Researcher: How does an antibody grip a surface where acidic and basic side chains crowd around small nonpolar patches? That is the problem at this site on an ArsR family transcriptional regulator from Nitrobacteraceae.

The target sequence is MFDADNQNSQLLLTNALQALANANTRKIVELLAEGPRSSHELVQVLDSSGEKIRAAMQILQTVGLVSEGKSREGTVYLFNPAGLNLARSWLDRVNFIVDGLGQ

The starting antibody Fv is VH: EVQLVQSGAEVKKPGASVKVSCKASGYNFNFHDIHWVRQAPGQGLEWIGGIFIVIDIPKYRQKFQGRVTMTADTSTSTVYMELSSLRSEDTAVYYCARPRWLVSYVDDPDNIEVWGQGTLVTVSS VL: DVQVTQSPSSLSASVGDRVTITCRSSQSLQYDRGVNHLSWYLHKPGKAPQLLIYEASTRASGVPDRFSGSGSGTDFTLTISSLQPEDFATYYCMQYNRYPFTFGQGTKVEIK

Predicted complex (target, then binder):
Amino acid sequence: MFDADNQNSQLLLTNALQALANANTRKIVELLAEGPRSSHELVQVLDSSGEKIRAAMQILQTVGLVSEGKSREGTVYLFNPAGLNLARSWLDRVNFIVDGLGQ
Amino acid sequence: EVQLVQSGAEVKKPGASVKVSCKASGYNFNFHDIHWVRQAPGQGLEWIGGIFIVIDIPKYRQKFQGRVTMTADTSTSTVYMELSSLRSEDTAVYYCARPRWLVSYVDDPDNIEVWGQGTLVTVSS
Amino acid sequence: DVQVTQSPSSLSASVGDRVTITCRSSQSLQYDRGVNHLSWYLHKPGKAPQLLIYEASTRASGVPDRFSGSGSGTDFTLTISSLQPEDFATYYCMQYNRYPFTFGQGTKVEIK
Repeated sequence: MFDADNQNSQLLLTNALQALANANTRKIVELLAEGPRSSHELVQVLDSSGEKIRAAMQILQTVGLVSEGKSREGTVYLFNPAGLNLARSWLDRVNFIVDGLGQ
Repeated sequence: EVQLVQSGAEVKKPGASVKVSCKASGYNFNFHDIHWVRQAPGQGLEWIGGIFIVIDIPKYRQKFQGRVTMTADTSTSTVYMELSSLRSEDTAVYYCARPRWLVSYVDDPDNIEVWGQGTLVTVSS
Repeated sequence: DVQVTQSPSSLSASVGDRVTITCRSSQSLQYDRGVNHLSWYLHKPGKAPQLLIYEASTRASGVPDRFSGSGSGTDFTLTISSLQPEDFATYYCMQYNRYPFTFGQGTKVEIK
């Protein structure tokens, strides 16, 4: 699955980059990177709706960037930094090529 | 220790602007929002607004919309509140505050609410 | 905007008295079936407000046991079981369920 030639890894990378191409999704990721947030808090901070937040979270969960939990605040979301690994590795490869291939 | 230290008292004329600073220390500045509350003489507490620093999103009470601007400078760990078109009823003590996180893991001792010392703004002819 | 209204506006009491202050919200402060987003503050002239209670009933760190909060939905109560000399102050409820956050008008607790 995590082989460089694995089609699932390329699909996961594409899906992660597509999710992050959305400005609202990036704001959600930035808020969650600091700590867990309830669905209520995300609705209020982003001037959104419960429906829109649930839809965004479903996308982010599918690409492995977010997980769901429970608290006294109800449904909460947590950022999963491992969900960035494929994108970060790809960006690192491109930067390495640009920096002269370690030459 | 977590601290919020505000700028000193200001005396302004009607129609001017004031910019109050709130310097944070003792914690990761980006990880918490900062809110502003005021109290005019003889009046109750009034929430003015707040700012979510990492995403640079302010929330303002509608009566201040268009007159208030909240900004953050991450390089100095300082939040600013600027209030324009000052009126005599804007005379008040202005407080910044760092609220607790609503969602927290068990008994985080750093998850406490912290207030600045207050800044008196006097608007008089 | 969510309105919160306190009662009474002021009261006189003696050291040792039990004091009860109520806060009523124009909308439920309970998001879904979660906690109630209502806090209580103590405020003395020349000092910053002090958080006493959050989530309607949870005492903030360092707040004495004589302070308790109760209620749910739209009706909330702050109780001071035995008033101490340092408790003469103005008390505020605040809702933080929806922006803009809003304070009650305050309840001044004075020495009799």

Modeller: Burying a charge costs hydration, so shape and polar pairing both matter. All structures and binding changes here come from computation, not measurement. H: and L: mark the antibody's heavy and light chains, each numbered sequentially; unprefixed residues belong to the target.

Researcher: What does H:p.Ile57Leu do in CDR-H2?

Modeller: Predicted binding is essentially unchanged, so the start remains the running best. H:Ile57 rests against Lys27, whereas leucine meets Val45, apparently trading one nonpolar contact for a comparable one.

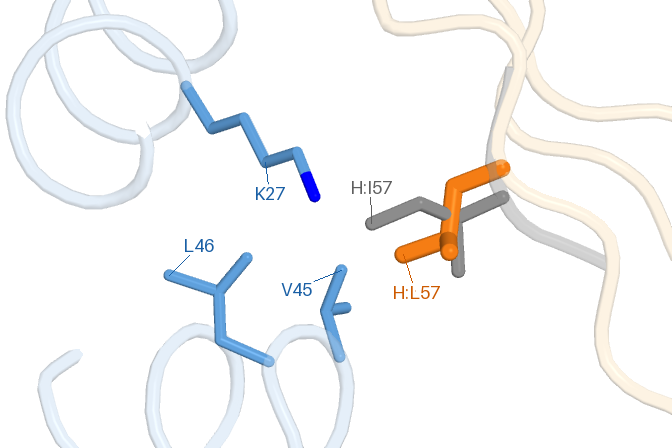
H:p.Ile57Leu near Lys27, Val45 and Leu46, with the old side chain gray, the new one orange and target residues blue. These views use one predicted model apiece and draw its polar contacts as dashes; the discussion ignores those that don't recur across predictions.

Researcher: And H:p.Leu102Tyr + H:p.Tyr105Leu in CDR-H3?

Modeller: This candidate is a poorer predicted binder and is set aside. Originally H:Leu102 lies against Glu73 and H:Tyr105 against Pro36. Exchanging branched and aromatic shapes may spoil either fit, but the new arrangement is too uncertain to say.

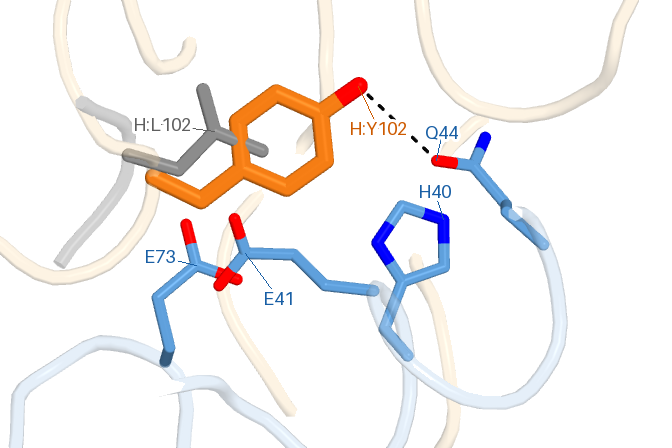
H:p.Leu102Tyr with His40, Glu41, Gln44 and Glu73.

Researcher: What about H:p.Trp101Arg in the same loop?

Modeller: It comes out ahead in the prediction and becomes the running best. Tryptophan only grazes Glu34; arginine grazes Glu34 and Gly35. Elsewhere, H:Val54 gains contact with Leu31, while H:Val103 loses Arg37 and Ser38. A positive charge near Glu34 plausibly helps, though such faint contacts do not settle the reason.

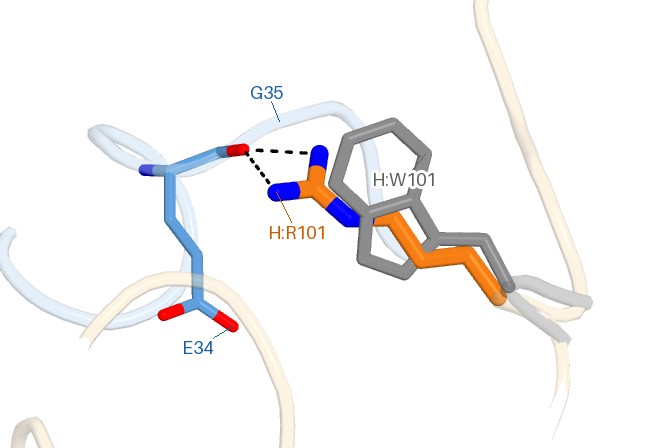
H:p.Trp101Arg beside Glu34 and Gly35.

Researcher: How does H:p.Asn28Lys + H:p.Ser104Thr fare, in CDR-H1 and CDR-H3?

Modeller: Predicted binding is improved, and both mutations carry forward. Neither residue at H:28 touches the target steadily. Threonine, a methyl larger than serine, newly brushes Pro36, and neighbouring H:Tyr105 now reaches Leu78. The loop may sit more snugly, but neither mutation can be credited alone.

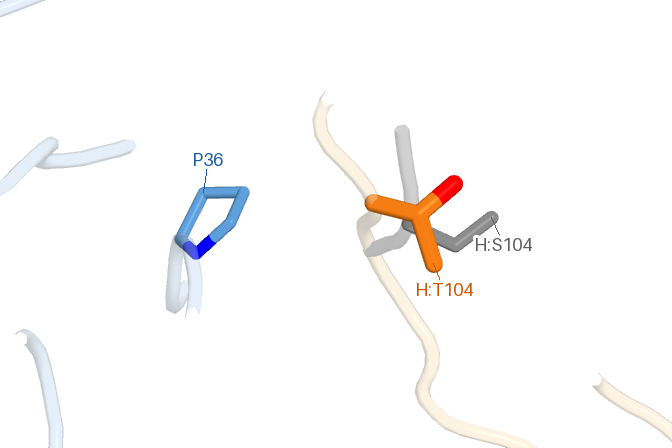
H:p.Ser104Thr beside Pro36.

Researcher: What happens with L:p.Glu55Met in CDR-L2?

Modeller: It comes out about level in the prediction, so the running best keeps glutamate. L:Glu55 forms a salt bridge with Arg72 but sits near the like charge of Glu73; methionine lies against both. L:Thr58 gains a hydrogen bond to Arg72, and L:Val35 replaces L:His37 in packing against Glu73. A salt bridge between H:Arg101 and Glu34, present in the running best, disappears. These gains and losses seem to cancel.

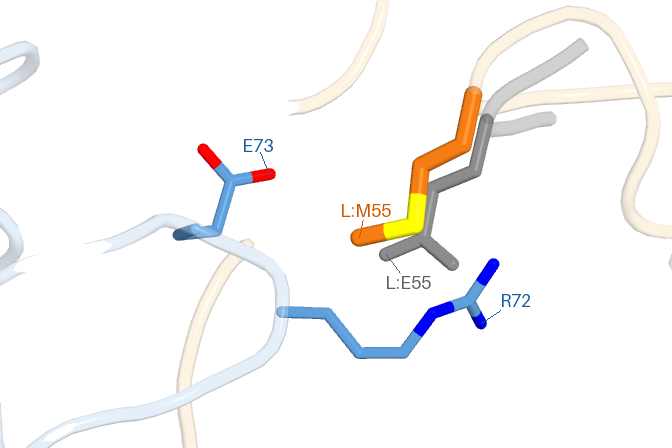
L:p.Glu55Met with Arg72 and Glu73.

Researcher: And L:p.Tyr99Gln in CDR-L3?

Modeller: That is expected to reduce affinity sharply. L:Tyr99 rests on Gln44 and hydrogen-bonds to it through its own backbone. The candidate cannot be placed reliably, but since glutamine retains that backbone, losing the broad ring is the likelier cause.

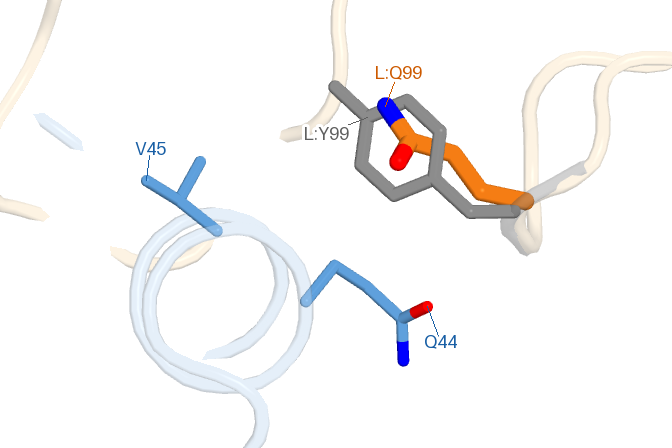
L:p.Tyr99Gln overlaid on the earlier design's pose, near Gln44 and Val45.

Researcher: What about H:p.Thr104Ala + L:p.Tyr31Asp, spanning CDR-H3 and CDR-L1?

Modeller: The pair falls far behind in the prediction. Beforehand, H:Thr104 just brushes Pro36 and L:Tyr31 leans on His40; afterwards, the geometry is uncertain. Both side chains shrink, and this candidate alone cannot separate their effects.

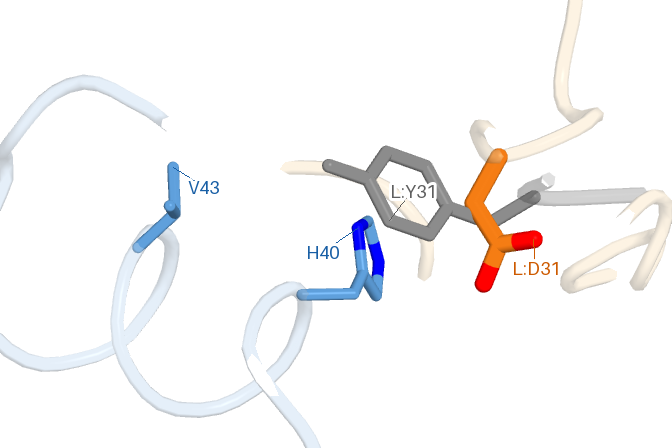
L:p.Tyr31Asp, one mutation of the pair, with His40 and Val43.

Researcher: Then L:p.Tyr31Asp by itself?

Modeller: Predicted binding is again greatly reduced, so this mutation suffices for a large loss. Aspartate still touches His40, but H:Leu102 loses Glu41 and Glu73, and H:Val103 loses Glu73. A short, charged group probably substitutes poorly for a ring against histidine, with effects extending to the heavy chain.

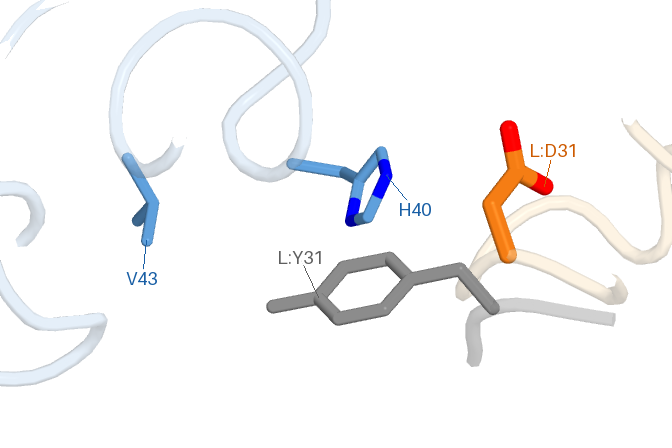
L:p.Tyr31Asp alone, with His40 and Val43.

Researcher: How does the uncharged L:p.Tyr31Thr compare?

Modeller: It is a much poorer predicted binder than the running best, with no dependable placement against His40. Negative charge therefore cannot explain both substitutions, whereas the missing aromatic surface could. L:Tyr31 stays.

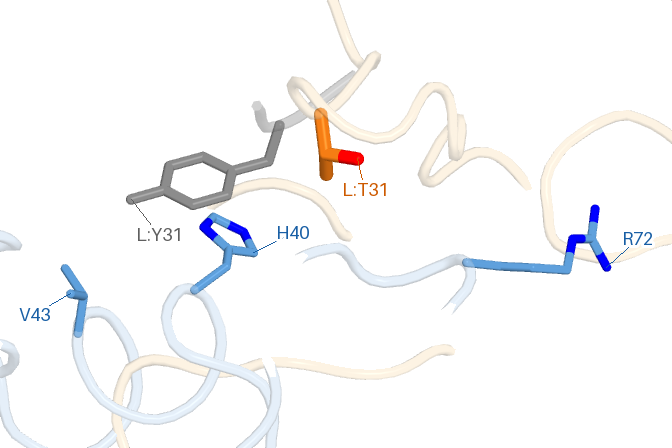
L:p.Tyr31Thr overlaid on the earlier design's pose, near His40, Val43 and Arg72.

Researcher: Back in CDR-H3, what does H:p.Arg101Val + H:p.Tyr105Glu do?

Modeller: It is expected to reduce affinity greatly. In the running best, H:Arg101 pairs with Glu34 and hydrogen-bonds to the backbone of Gly35 and Pro36, despite nearby Arg37. H:Tyr105 covers Gly35, Pro36 and Leu78. Valine merely skims Pro36 and Arg37, and glutamate makes no lasting contact. Polar pairing and nonpolar cover vanish together, and a new hydrogen bond from L:Tyr31 to Ser39 apparently cannot compensate.

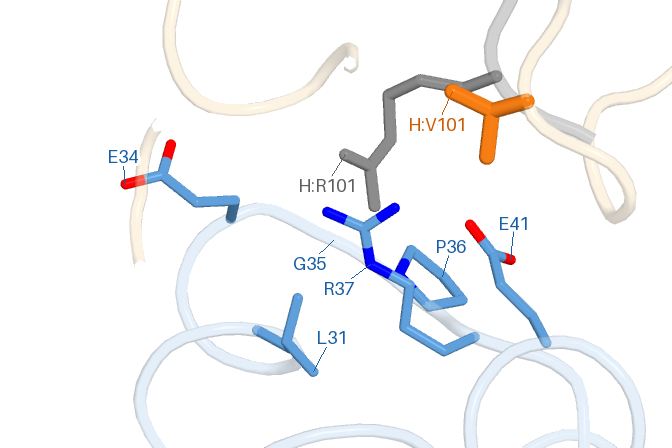
H:p.Arg101Val with Glu34, Gly35, Pro36 and Arg37.

Researcher: And H:p.Asn30Thr + H:p.Ile55Val, in CDR-H1 and CDR-H2?

Modeller: This is a better predicted binder and the new running best. H:Asn30 hardly reaches Glu34, whereas threonine hydrogen-bonds to it. The smaller H:Val55 keeps isoleucine's contacts with Lys27 and Leu31. Meanwhile H:Ile57 leaves Lys27, and H:Arg101 loses its Glu34 salt bridge and Pro36 hydrogen bond. A hydroxyl suits the carboxylate of Glu34 and may outweigh those losses, though the valine could also contribute.

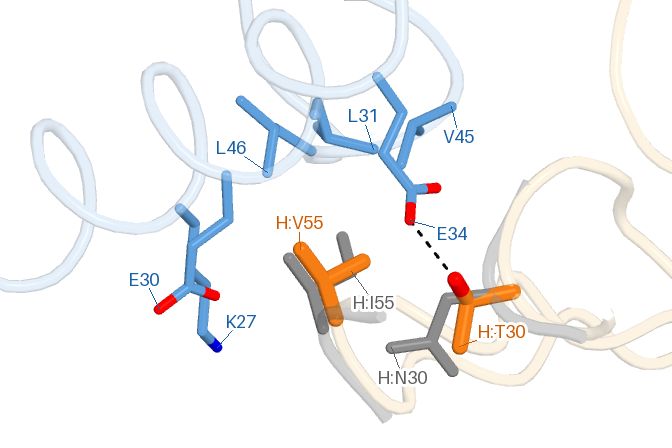
H:p.Asn30Thr + H:p.Ile55Val with Lys27, Glu30, Leu31 and Glu34.

Researcher: What comes of H:p.Phe52Trp + H:p.Lys59Trp in CDR-H2?

Modeller: Predicted binding is reduced by a wide margin. Both original residues press against Val45, and H:Lys59 hydrogen-bonds to the backbone of Gln44 and Val45. Two bulky indoles may crowd this patch and forfeit those bonds, but no trustworthy structure emerges to show it.

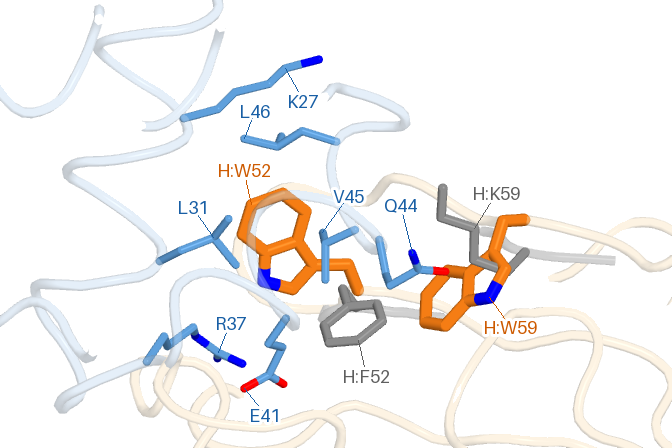
H:p.Phe52Trp + H:p.Lys59Trp overlaid on the earlier design's pose, near Leu31, Glu41, Gln44 and Val45.

Researcher: How about H:p.Thr30His + L:p.Tyr99Ser?

Modeller: It comes out far behind in the prediction, and its contacts cannot be read with confidence. It removes both the hydroxyl serving Glu34 and the ring resting on Gln44. That fits the result for glutamine at L:99, although histidine may add its own cost.

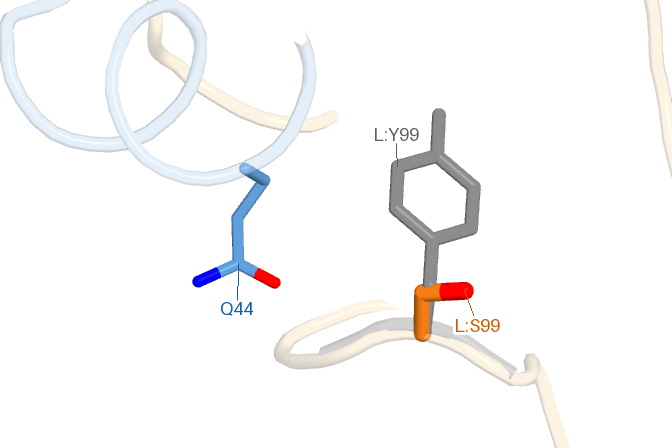
L:p.Tyr99Ser overlaid on the earlier design's pose, beside Gln44.

Researcher: And H:p.Phe52Leu + L:p.Tyr31Asn?

Modeller: This candidate is a far poorer predicted binder, with an unresolved binding geometry. The rings facing Val45 and His40 are both gone. Given the other substitutions at L:31, asparagine could explain the loss alone, so the effect of leucine remains open.

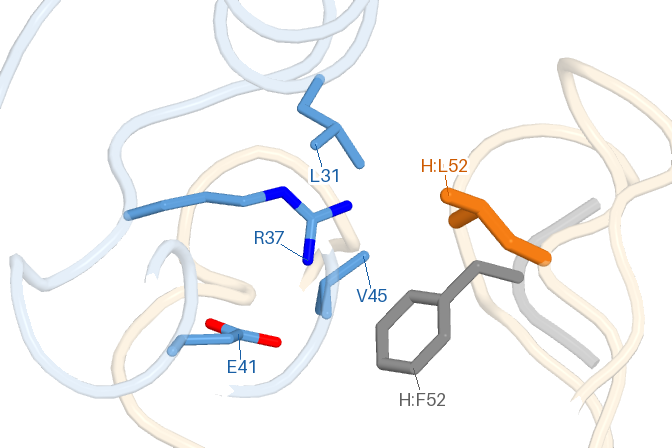
H:p.Phe52Leu overlaid on the earlier design's pose, near Leu31, Arg37, Glu41 and Val45.

Researcher: What does H:p.Val55Arg + L:p.Tyr99His give?

Modeller: Predicted binding is strongly reduced, and neither mutation is kept. Arginine would bring bulk and positive charge to where H:Val55 meets Lys27 and Leu31, while histidine offers Gln44 a smaller, more polar ring than tyrosine. Without a reliable structure, both explanations are tentative.

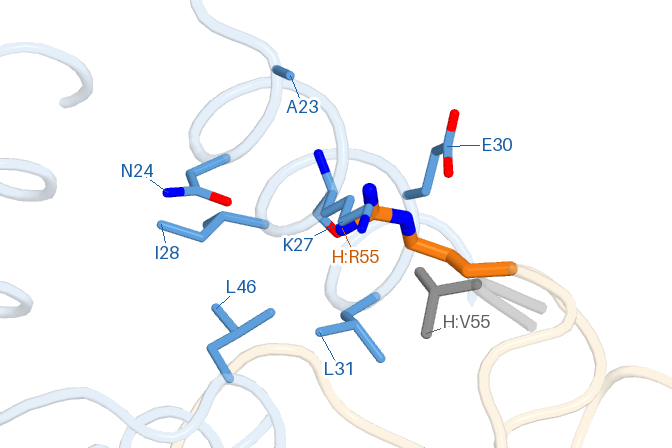
H:p.Val55Arg overlaid on the earlier design's pose, near Lys27, Glu30, Leu31 and Leu46.

Researcher: Which candidate is best overall?

Modeller: The one carrying H:p.Asn28Lys + H:p.Asn30Thr + H:p.Ile55Val + H:p.Trp101Arg + H:p.Ser104Thr. It is a far better predicted binder than the start, with an interface modelled at moderate confidence.

Its sequence is VH: EVQLVQSGAEVKKPGASVKVSCKASGYKFTFHDIHWVRQAPGQGLEWIGGIFIVVDIPKYRQKFQGRVTMTADTSTSTVYMELSSLRSEDTAVYYCARPRRLVTYVDDPDNIEVWGQGTLVTVSS VL: DVQVTQSPSSLSASVGDRVTITCRSSQSLQYDRGVNHLSWYLHKPGKAPQLLIYEASTRASGVPDRFSGSGSGTDFTLTISSLQPEDFATYYCMQYNRYPFTFGQGTKVEIK

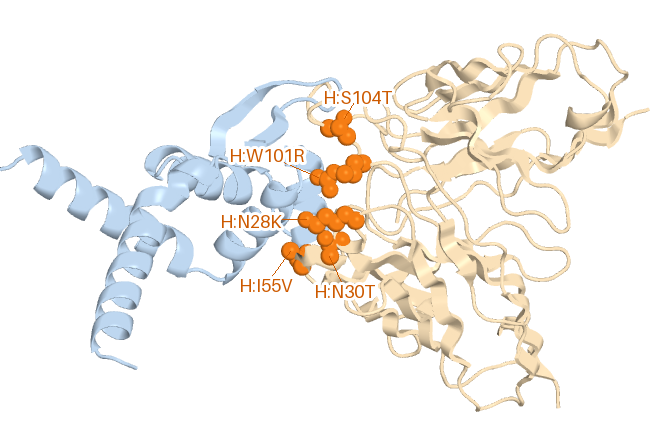
The whole final complex, target pale blue and binder pale orange, with side chains that differ from the start as orange spheres.

Researcher: So what does this target want from a binder?

Modeller: The predictions most clearly favor tyrosine at L:31 against His40 and at L:99 against Gln44. Near Glu34 and Gly35 they favor hydrogen-bond donors: arginine over tryptophan at H:101 and, on evidence from a paired mutation, threonine at H:30.

The favored design also covers Leu31 with compact H:Val54 and H:Val55, Val45 with H:Phe52, and the Pro36 region with H:Val103 and H:Tyr105, while H:Lys59 bonds to the target backbone. Their individual contributions are not isolated.

There is latitude for leucine at H:57 and methionine at L:55. The predictions argue against small or polar replacements for the two light-chain tyrosines. Less certainly, because those mutations come in pairs, they also disfavor replacing H:Tyr105, putting tryptophans beside Val45, or bringing arginine up to Lys27.